Swaps in a minibinder against a cupin protein

The target is a cupin domain-containing protein from a Chloroflexota bacterium.

Target sequence: MVIKRGQHMSGERRPPQGNFTGEAEQRPLHEQPDAVGVRVSFVRFQPGARTHWHSHSGGQVLHVVEGDGLTQSEGGQIEQLAAGDTAVTVPGIRHWHGAASSGPMAHLAVTIGDLSWFDDALPEVP

Starting minibinder sequence: MKEIKEAMKKGLEPVKKAIEEKDPNVMEKVLEGLIPFAIVLDLRYKAPGSKEGDEYWELFKKYFPKMIELIKQAQELAKQ

Modelled complex:
Amino acid sequence: MVIKRGQHMSGERRPPQGNFTGEAEQRPLHEQPDAVGVRVSFVRFQPGARTHWHSHSGGQVLHVVEGDGLTQSEGGQIEQLAAGDTAVTVPGIRHWHGAASSGPMAHLAVTIGDLSWFDDALPEVP
Amino acid sequence: MKEIKEAMKKGLEPVKKAIEEKDPNVMEKVLEGLIPFAIVLDLRYKAPGSKEGDEYWELFKKYFPKMIELIKQAQELAKQ
Repeated sequence: MVIKRGQHMSGERRPPQGNFTGEAEQRPLHEQPDAVGVRVSFVRFQPGARTHWHSHSGGQVLHVVEGDGLTQSEGGQIEQLAAGDTAVTVPGIRHWHGAASSGPMAHLAVTIGDLSWFDDALPEVP
Repeated sequence: MKEIKEAMKKGLEPVKKAIEEKDPNVMEKVLEGLIPFAIVLDLRYKAPGSKEGDEYWELFKKYFPKMIELIKQAQELAKQ
């Protein structure tokens, strides 16, 4: 069993894979990509940084650990997230998330299945 | 501690039921059941090097493999 602690991962910080606006960092915490496609990661966004529209074929659980976030599922309204909040995105639904302009945001993510990115424009936010 | 342990255990039950009943929403039950697993990781990483943080990690290690097995079964069901 391998334990990945935040301190031990500081020298391995990398830009997240995929389409982001602004600055973000991703630290993988657990990966089981072959059999079930489950990934557990920690992601930190600088103020105003956001993902582009994307989907997970098995869905995503996003749990905010610090700061204030924004998220939107296709067809829905932009929702605000505070530390301690959890957002669940159902399988196949396009969404985006990121930090509010007021400050940084960090979250844990549990994602299932394949990742797809889309070119749709992100909405304007305050 | 007891509350998050019970939540993780209770997160498994709707998934087991959904698999047995061939519920078309089984993956949604999986995602709901994963919420306490994400919470326990938050608790662990906010208490690094502490006895409490190690206890959260032991709980995650105990229950997460059980959820992984259910996810395998749920994904096979969802393909049908």

Every verdict on binding here comes from assessing a predicted complex, so structures and outcomes alike are computed rather than measured.

1. Problem: With the starting design as the reference, what do F64L and I71E do in the binder's helix 3? Solution: Predicted binding is weaker. In the reference, F64 rests against target H30, and I71 against target V36 and V38; the candidate cannot be placed reliably. A charge beside two valines is plausibly unfavorable, but the lost aromatic ring may also matter.

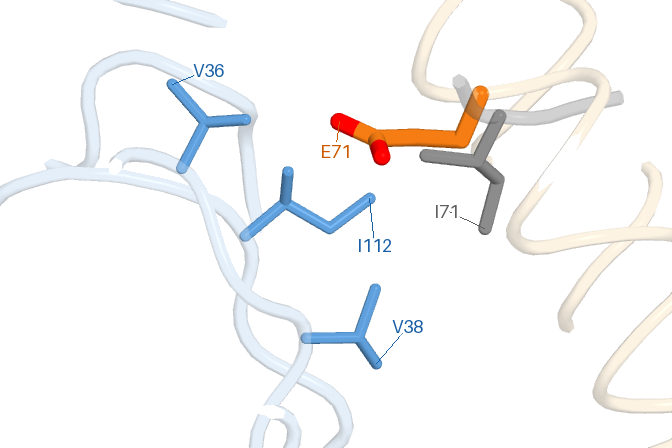
I71E beside target V36, V38 and I112, with the old side chain gray, the new one orange and target residues blue. Each close-up shows one of several predicted models, with close polar atoms joined by dashes; a bond that most other predictions lack is treated as absent in the text.

2. Problem: What if L34S in helix 2 accompanies I71L? Solution: The pair is expected to reduce affinity. L34 originally meets target V110 and I71 meets target V36 and V38, while the candidate's pose is uncertain. Serine offers less nonpolar surface and leucine branches differently from isoleucine, so either swap could loosen the packing.

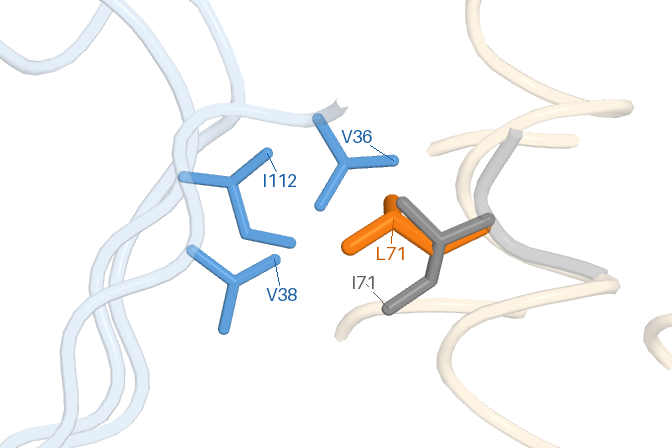
I71L laid onto the reference pose, near target V36, V38 and I112.

3. Problem: How does L31W, alone in helix 2, fare? Solution: The modelled interaction gets weaker. Leucine nestles among target G59, Q60, V61, V88 and P91. Tryptophan is also hydrophobic, but gives no dependable pose, suggesting that its broad rings fit this site poorly.

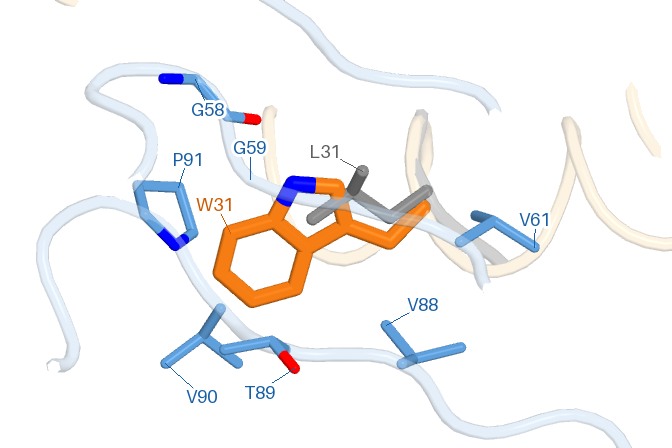
L31W overlaid on the reference pose, among target G59, V61, V88 and P91.

4. Problem: What follows from I68T in helix 3? Solution: Predicted binding is much stronger, and this candidate becomes the reference. Isoleucine lies against target V38, whereas threonine only grazes target Q32, and binder F64 gains contact with target V40. The smaller, more polar side chain may let the helix settle better, a benefit that its own contacts would not reveal.

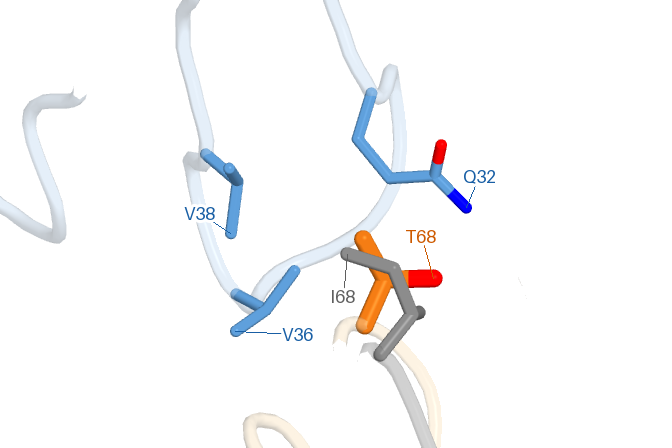
I68T with target Q32, V36 and V38.

5. Problem: Do D42R and R44T in the binder's helix 2 change the picture? Solution: They are expected to hurt. D42 forms a hydrogen bond with target H63; arginine touches target H63 and V65 but lacks that bond. Binder position 44 has no lasting contact either way, making the lost bond the likelier explanation, though the swaps are not separated.

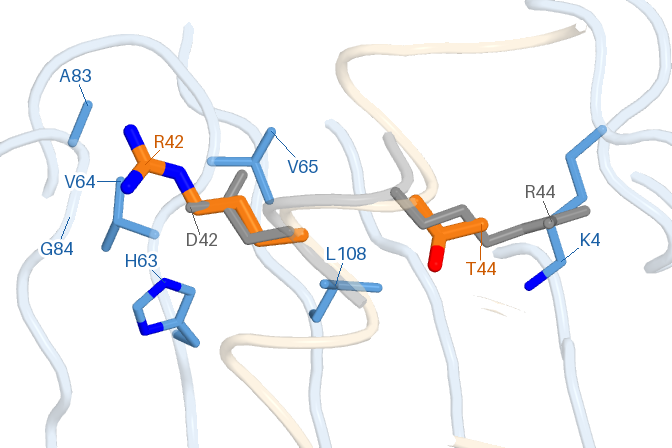
D42R and R44T near target K4, H63, V65 and L108.

6. Problem: What happens with two phenylalanines, L31F and I71F? Solution: The candidate is expected to be a much weaker binder. In the reference, L31 fills its site by target V61 and V88, and I71 meets target V36, V38 and I112. No trustworthy pose remains after the swaps, perhaps because one or both rigid rings crowd the interface.

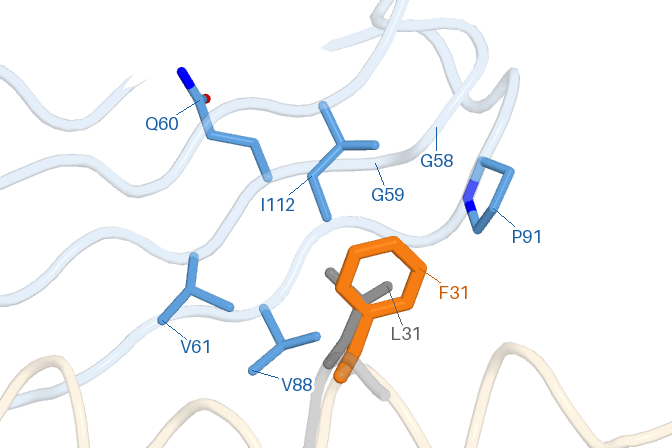
L31F among target G59, Q60, V61, V88 and P91.

7. Problem: What comes of R44M in the binder's helix 2 with P48A in the following loop? Solution: The modelled interaction gets far stronger, and both swaps join I68T in the reference. Neither position holds a steady target contact before or after. Elsewhere, binder F64 gains target V38 while binder L31 loses target P91, which hardly explains so large a change. Removing a positive charge or freeing the loop backbone may act indirectly.

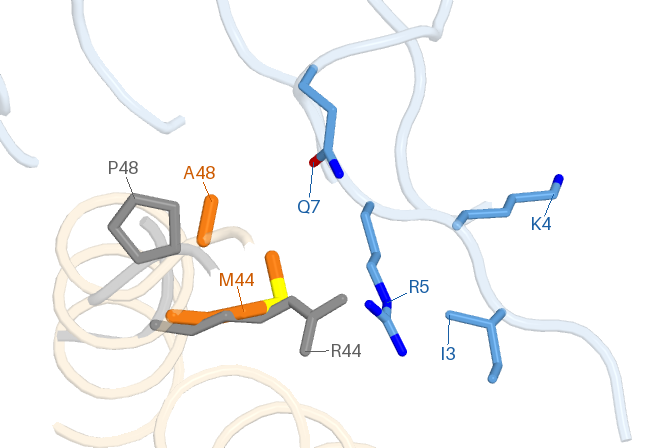
R44M and P48A with target I3, K4, R5 and Q7.

8. Problem: Does I39R in helix 2 matter? Solution: Predicted binding is about the same, so the reference stands. Both isoleucine and arginine merely brush target H63. A position so lightly engaged can apparently accept very different chemistry.

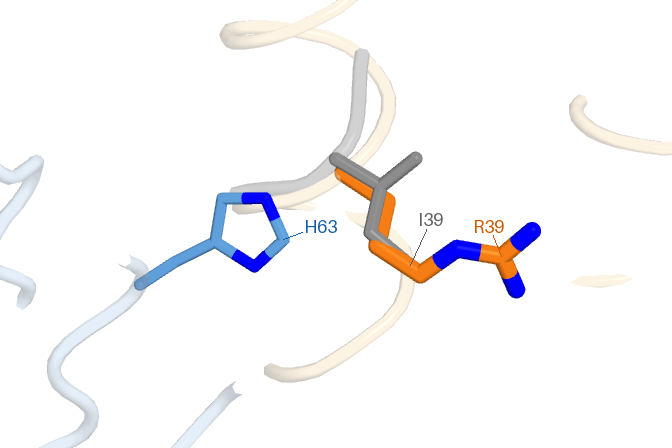
I39R beside target H63.

9. Problem: How does L31Y perform alongside D54E in helix 3? Solution: The pair is expected to reduce affinity sharply. The reference has L31 against target G59, Q60, V61 and V88, and D54 in a salt bridge with target R5; the candidate has no reliable placement. Glutamate preserves the charge, so suspicion falls mainly on another aromatic ring at binder position 31.

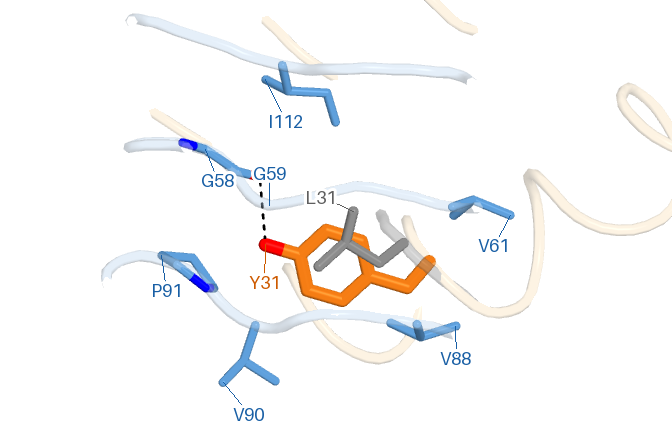
L31Y surrounded by target G59, V61, V88 and I112.

10. Problem: What is the effect of S50T in the loop and K61L in helix 3? Solution: They are expected to enhance affinity, and both enter the reference. Binder position 50 still makes no steady contact. Unlike lysine, the new leucine lightly touches target H30, and binder F60 now packs against that histidine too. Better nonpolar cover around its ring may be responsible, although neither swap is tested alone.

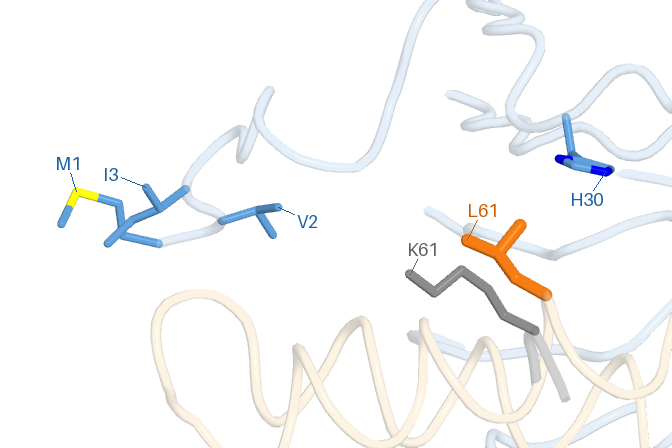
K61L with target M1, V2, I3 and H30.

11. Problem: What does F60M do in helix 3? Solution: Predicted binding is far weaker. Methionine fails to keep phenylalanine's contact with target H30. Binder L41 also loses target L108, and binder Y45 loses target F42 and its hydrogen bond to target R44, although binder L31 regains target P91. The ring at position 60 seems to brace the interface well beyond its own neighbors.

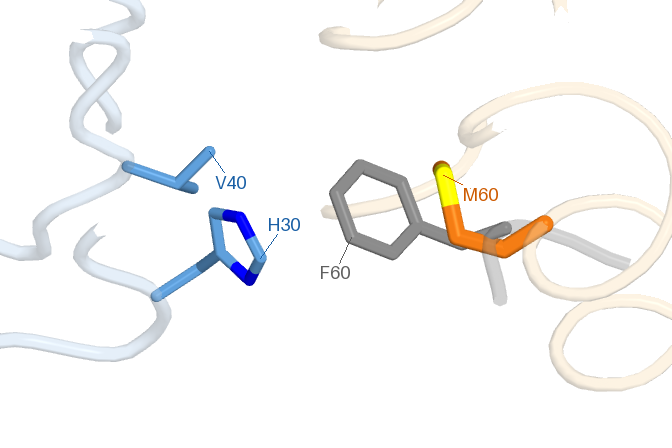
F60M near target H30 and V40.

12. Problem: Where do Y45S in helix 2 and K72L in helix 3 lead? Solution: The modelled interaction gets much weaker. Y45 lies against target F42, V65 and E66 and hydrogen-bonds to target R44 and E66; serine keeps none of this. Binder position 72 trades a glancing touch on target D34 for packing against target A35. Losing tyrosine probably dominates, since serine has a hydroxyl but neither the ring nor the reach.

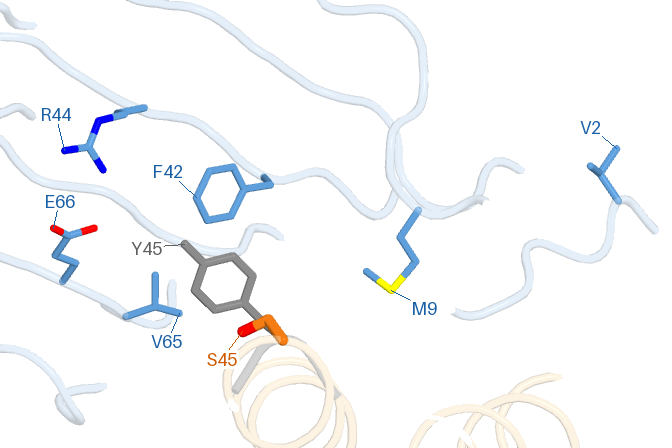
Y45S with target F42, R44, V65 and E66.

13. Problem: How do L31Q and L61F compare with the reference? Solution: They are expected to hurt considerably. The reference seats L31 by target V61 and V88 and binder L61 at the edge of target H30, but the candidate's placement is unresolved. A polar amide may be poorly satisfied between valines; the contribution of the new phenylalanine is unknown.

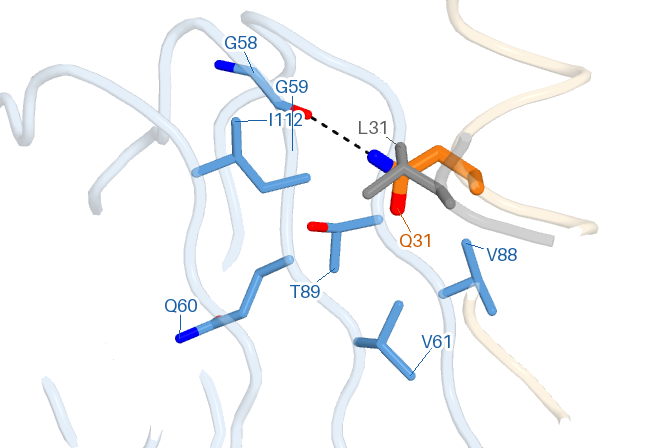
L31Q among target G59, Q60, V61 and V88.

14. Problem: What about E28V in helix 2? Solution: Expected affinity is essentially unchanged, and the swap is not kept. Glutamate rests on target V90, which valine only skims. Nonpolar character may offset the shorter reach, or this contact may simply contribute little.

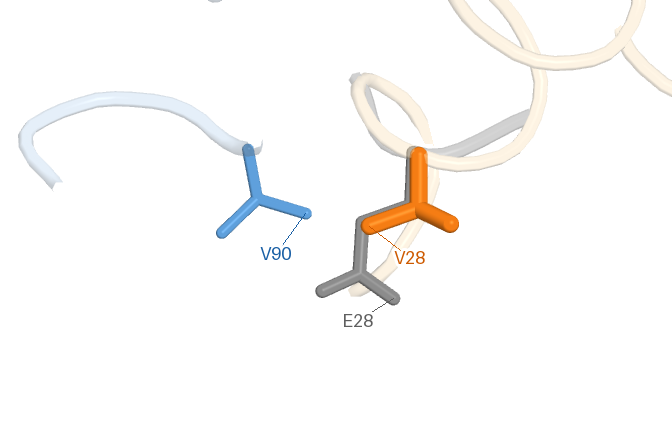
E28V beside target V90.

15. Problem: What results from L31R with L61V? Solution: This candidate is expected to be a far weaker binder. With no credible pose, neither L31's packing by target V61 and V88 nor binder L61's light touch on target H30 has a clear counterpart. Burying a long, charged side chain at position 31 is the probable difficulty, though the valine could contribute.

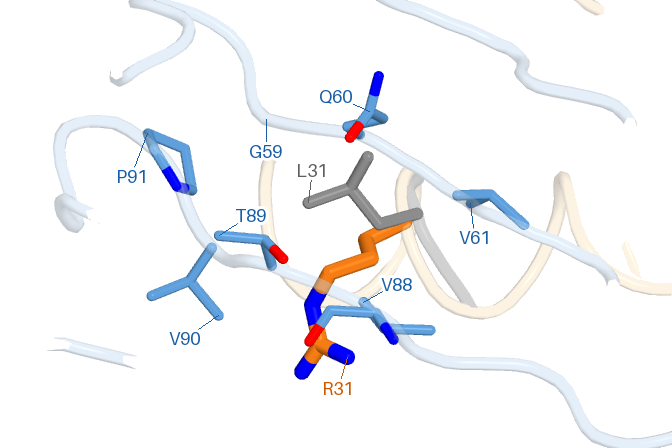
L31R placed on the reference pose, with target G59, Q60, V61 and V88.

16. Problem: How does the binder respond to D42F in helix 2 and Q75M in helix 3? Solution: Predicted binding is much weaker. Phenylalanine still contacts target H63 and V65 but cannot make aspartate's hydrogen bond to the histidine. Methionine packs against target I112, which glutamine only grazes. Binder A38 loses target H63, and hydrogen bonds vanish between binder Y45 and target R44 and between binder K46 and the target V65 backbone. As in candidate 5, a bulky replacement for D42 may disturb this polar network.

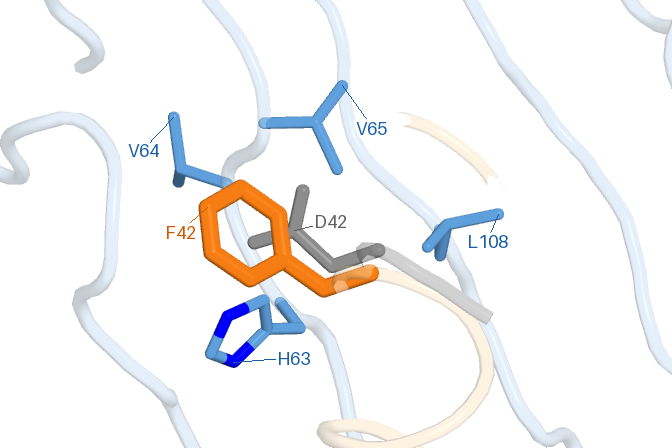
D42F with target H63, V64, V65 and L108.

17. Problem: What do M44N and I71A bring? Solution: The modelled interaction holds roughly level, and the reference stays. Asparagine brushes target K4, where methionine has no steady contact. Alanine gives up I71's packing on target V38 and I112, retaining only a faint touch on the valine. Binder T68 and Q75 take up those respective contacts, which may compensate.

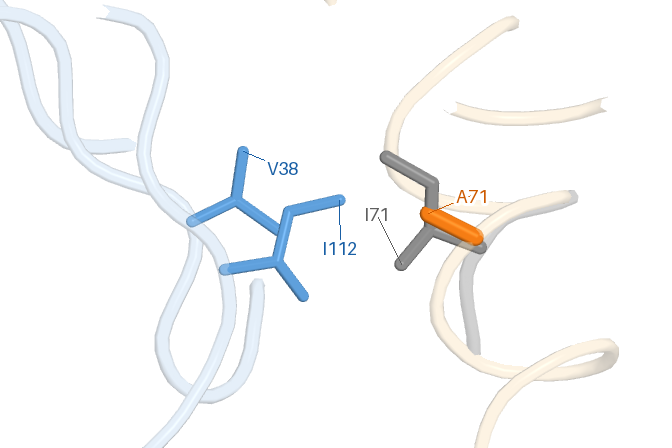
I71A near target V38 and I112.

18. Problem: How do P65T and K72F play out in helix 3? Solution: They are expected to reduce affinity. Threonine loses proline's contact with target Q32, while phenylalanine lies on target A35 and V36 instead of skimming target D34. Binder L31, L34 and L41 gain packing, but binder F60 leaves target H30, binder E28 leaves target V90, and binder K46 loses its bond to the target backbone. The interface seems to shift, trading useful contacts for less valuable ones.

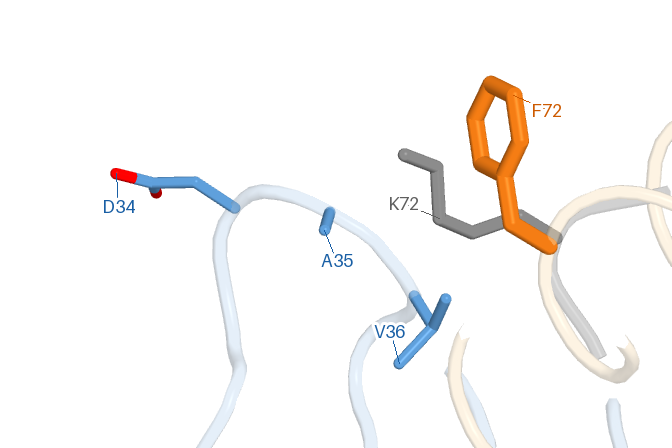
K72F with target D34, A35 and V36.

19. Problem: What is the verdict on D54E with T68S? Solution: Predicted binding is weaker. Glutamate forms a salt bridge with target R5, which D54 lacks in this reference. Serine keeps threonine's contact with target Q32 but loses target A35. Threonine's methyl group may be worth more than the added charge pair, although the two effects cannot be separated.

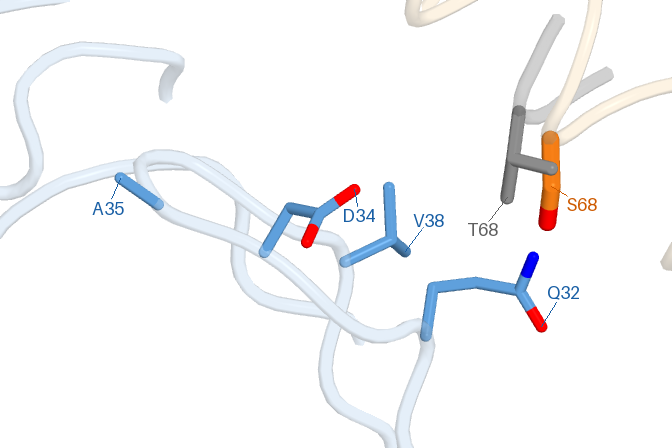
T68S with target Q32, D34, A35 and V38.

The best design overall is candidate 10, which carries R44M, P48A, S50T, K61L and I68T. It has a confidently modelled interface and is predicted to bind far more strongly than the start.

Final sequence: MKEIKEAMKKGLEPVKKAIEEKDPNVMEKVLEGLIPFAIVLDLMYKAAGTKEGDEYWELFLKYFPKMTELIKQAQELAKQ

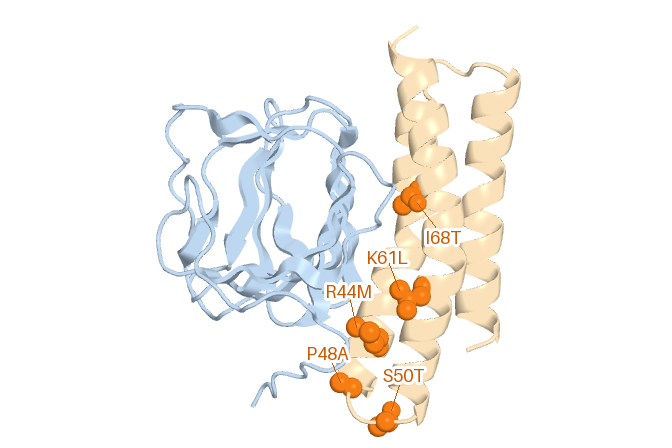
The whole final complex, with the target pale blue, the binder pale orange and side chains that differ from the start as orange spheres.

What, then, does this target want? Along binder helix 2, the predictions favor leucine at 31 against target V61 and V88, flanked by nonpolar M27, L34 and I35. They also favor aspartate at 42 for its hydrogen bond to target H63, and tyrosine at 45 for ring packing and bonds to target R44 and E66, with binder K46 reaching the target backbone.

In binder helix 3, the predictions favor phenylalanine at 60 against target H30, supported by binder F64, and threonine at 68. The pairs R44M with P48A and S50T with K61L are expected to help despite little direct contact. Binder positions 28 and 39 tolerate the swaps tried, as does 71 when alanine accompanies M44N. The predictions argue against aromatic, polar or charged residues at 31, bulky ones at 42, and removing the rings at 45 or 60, though several of these warnings rest on paired swaps.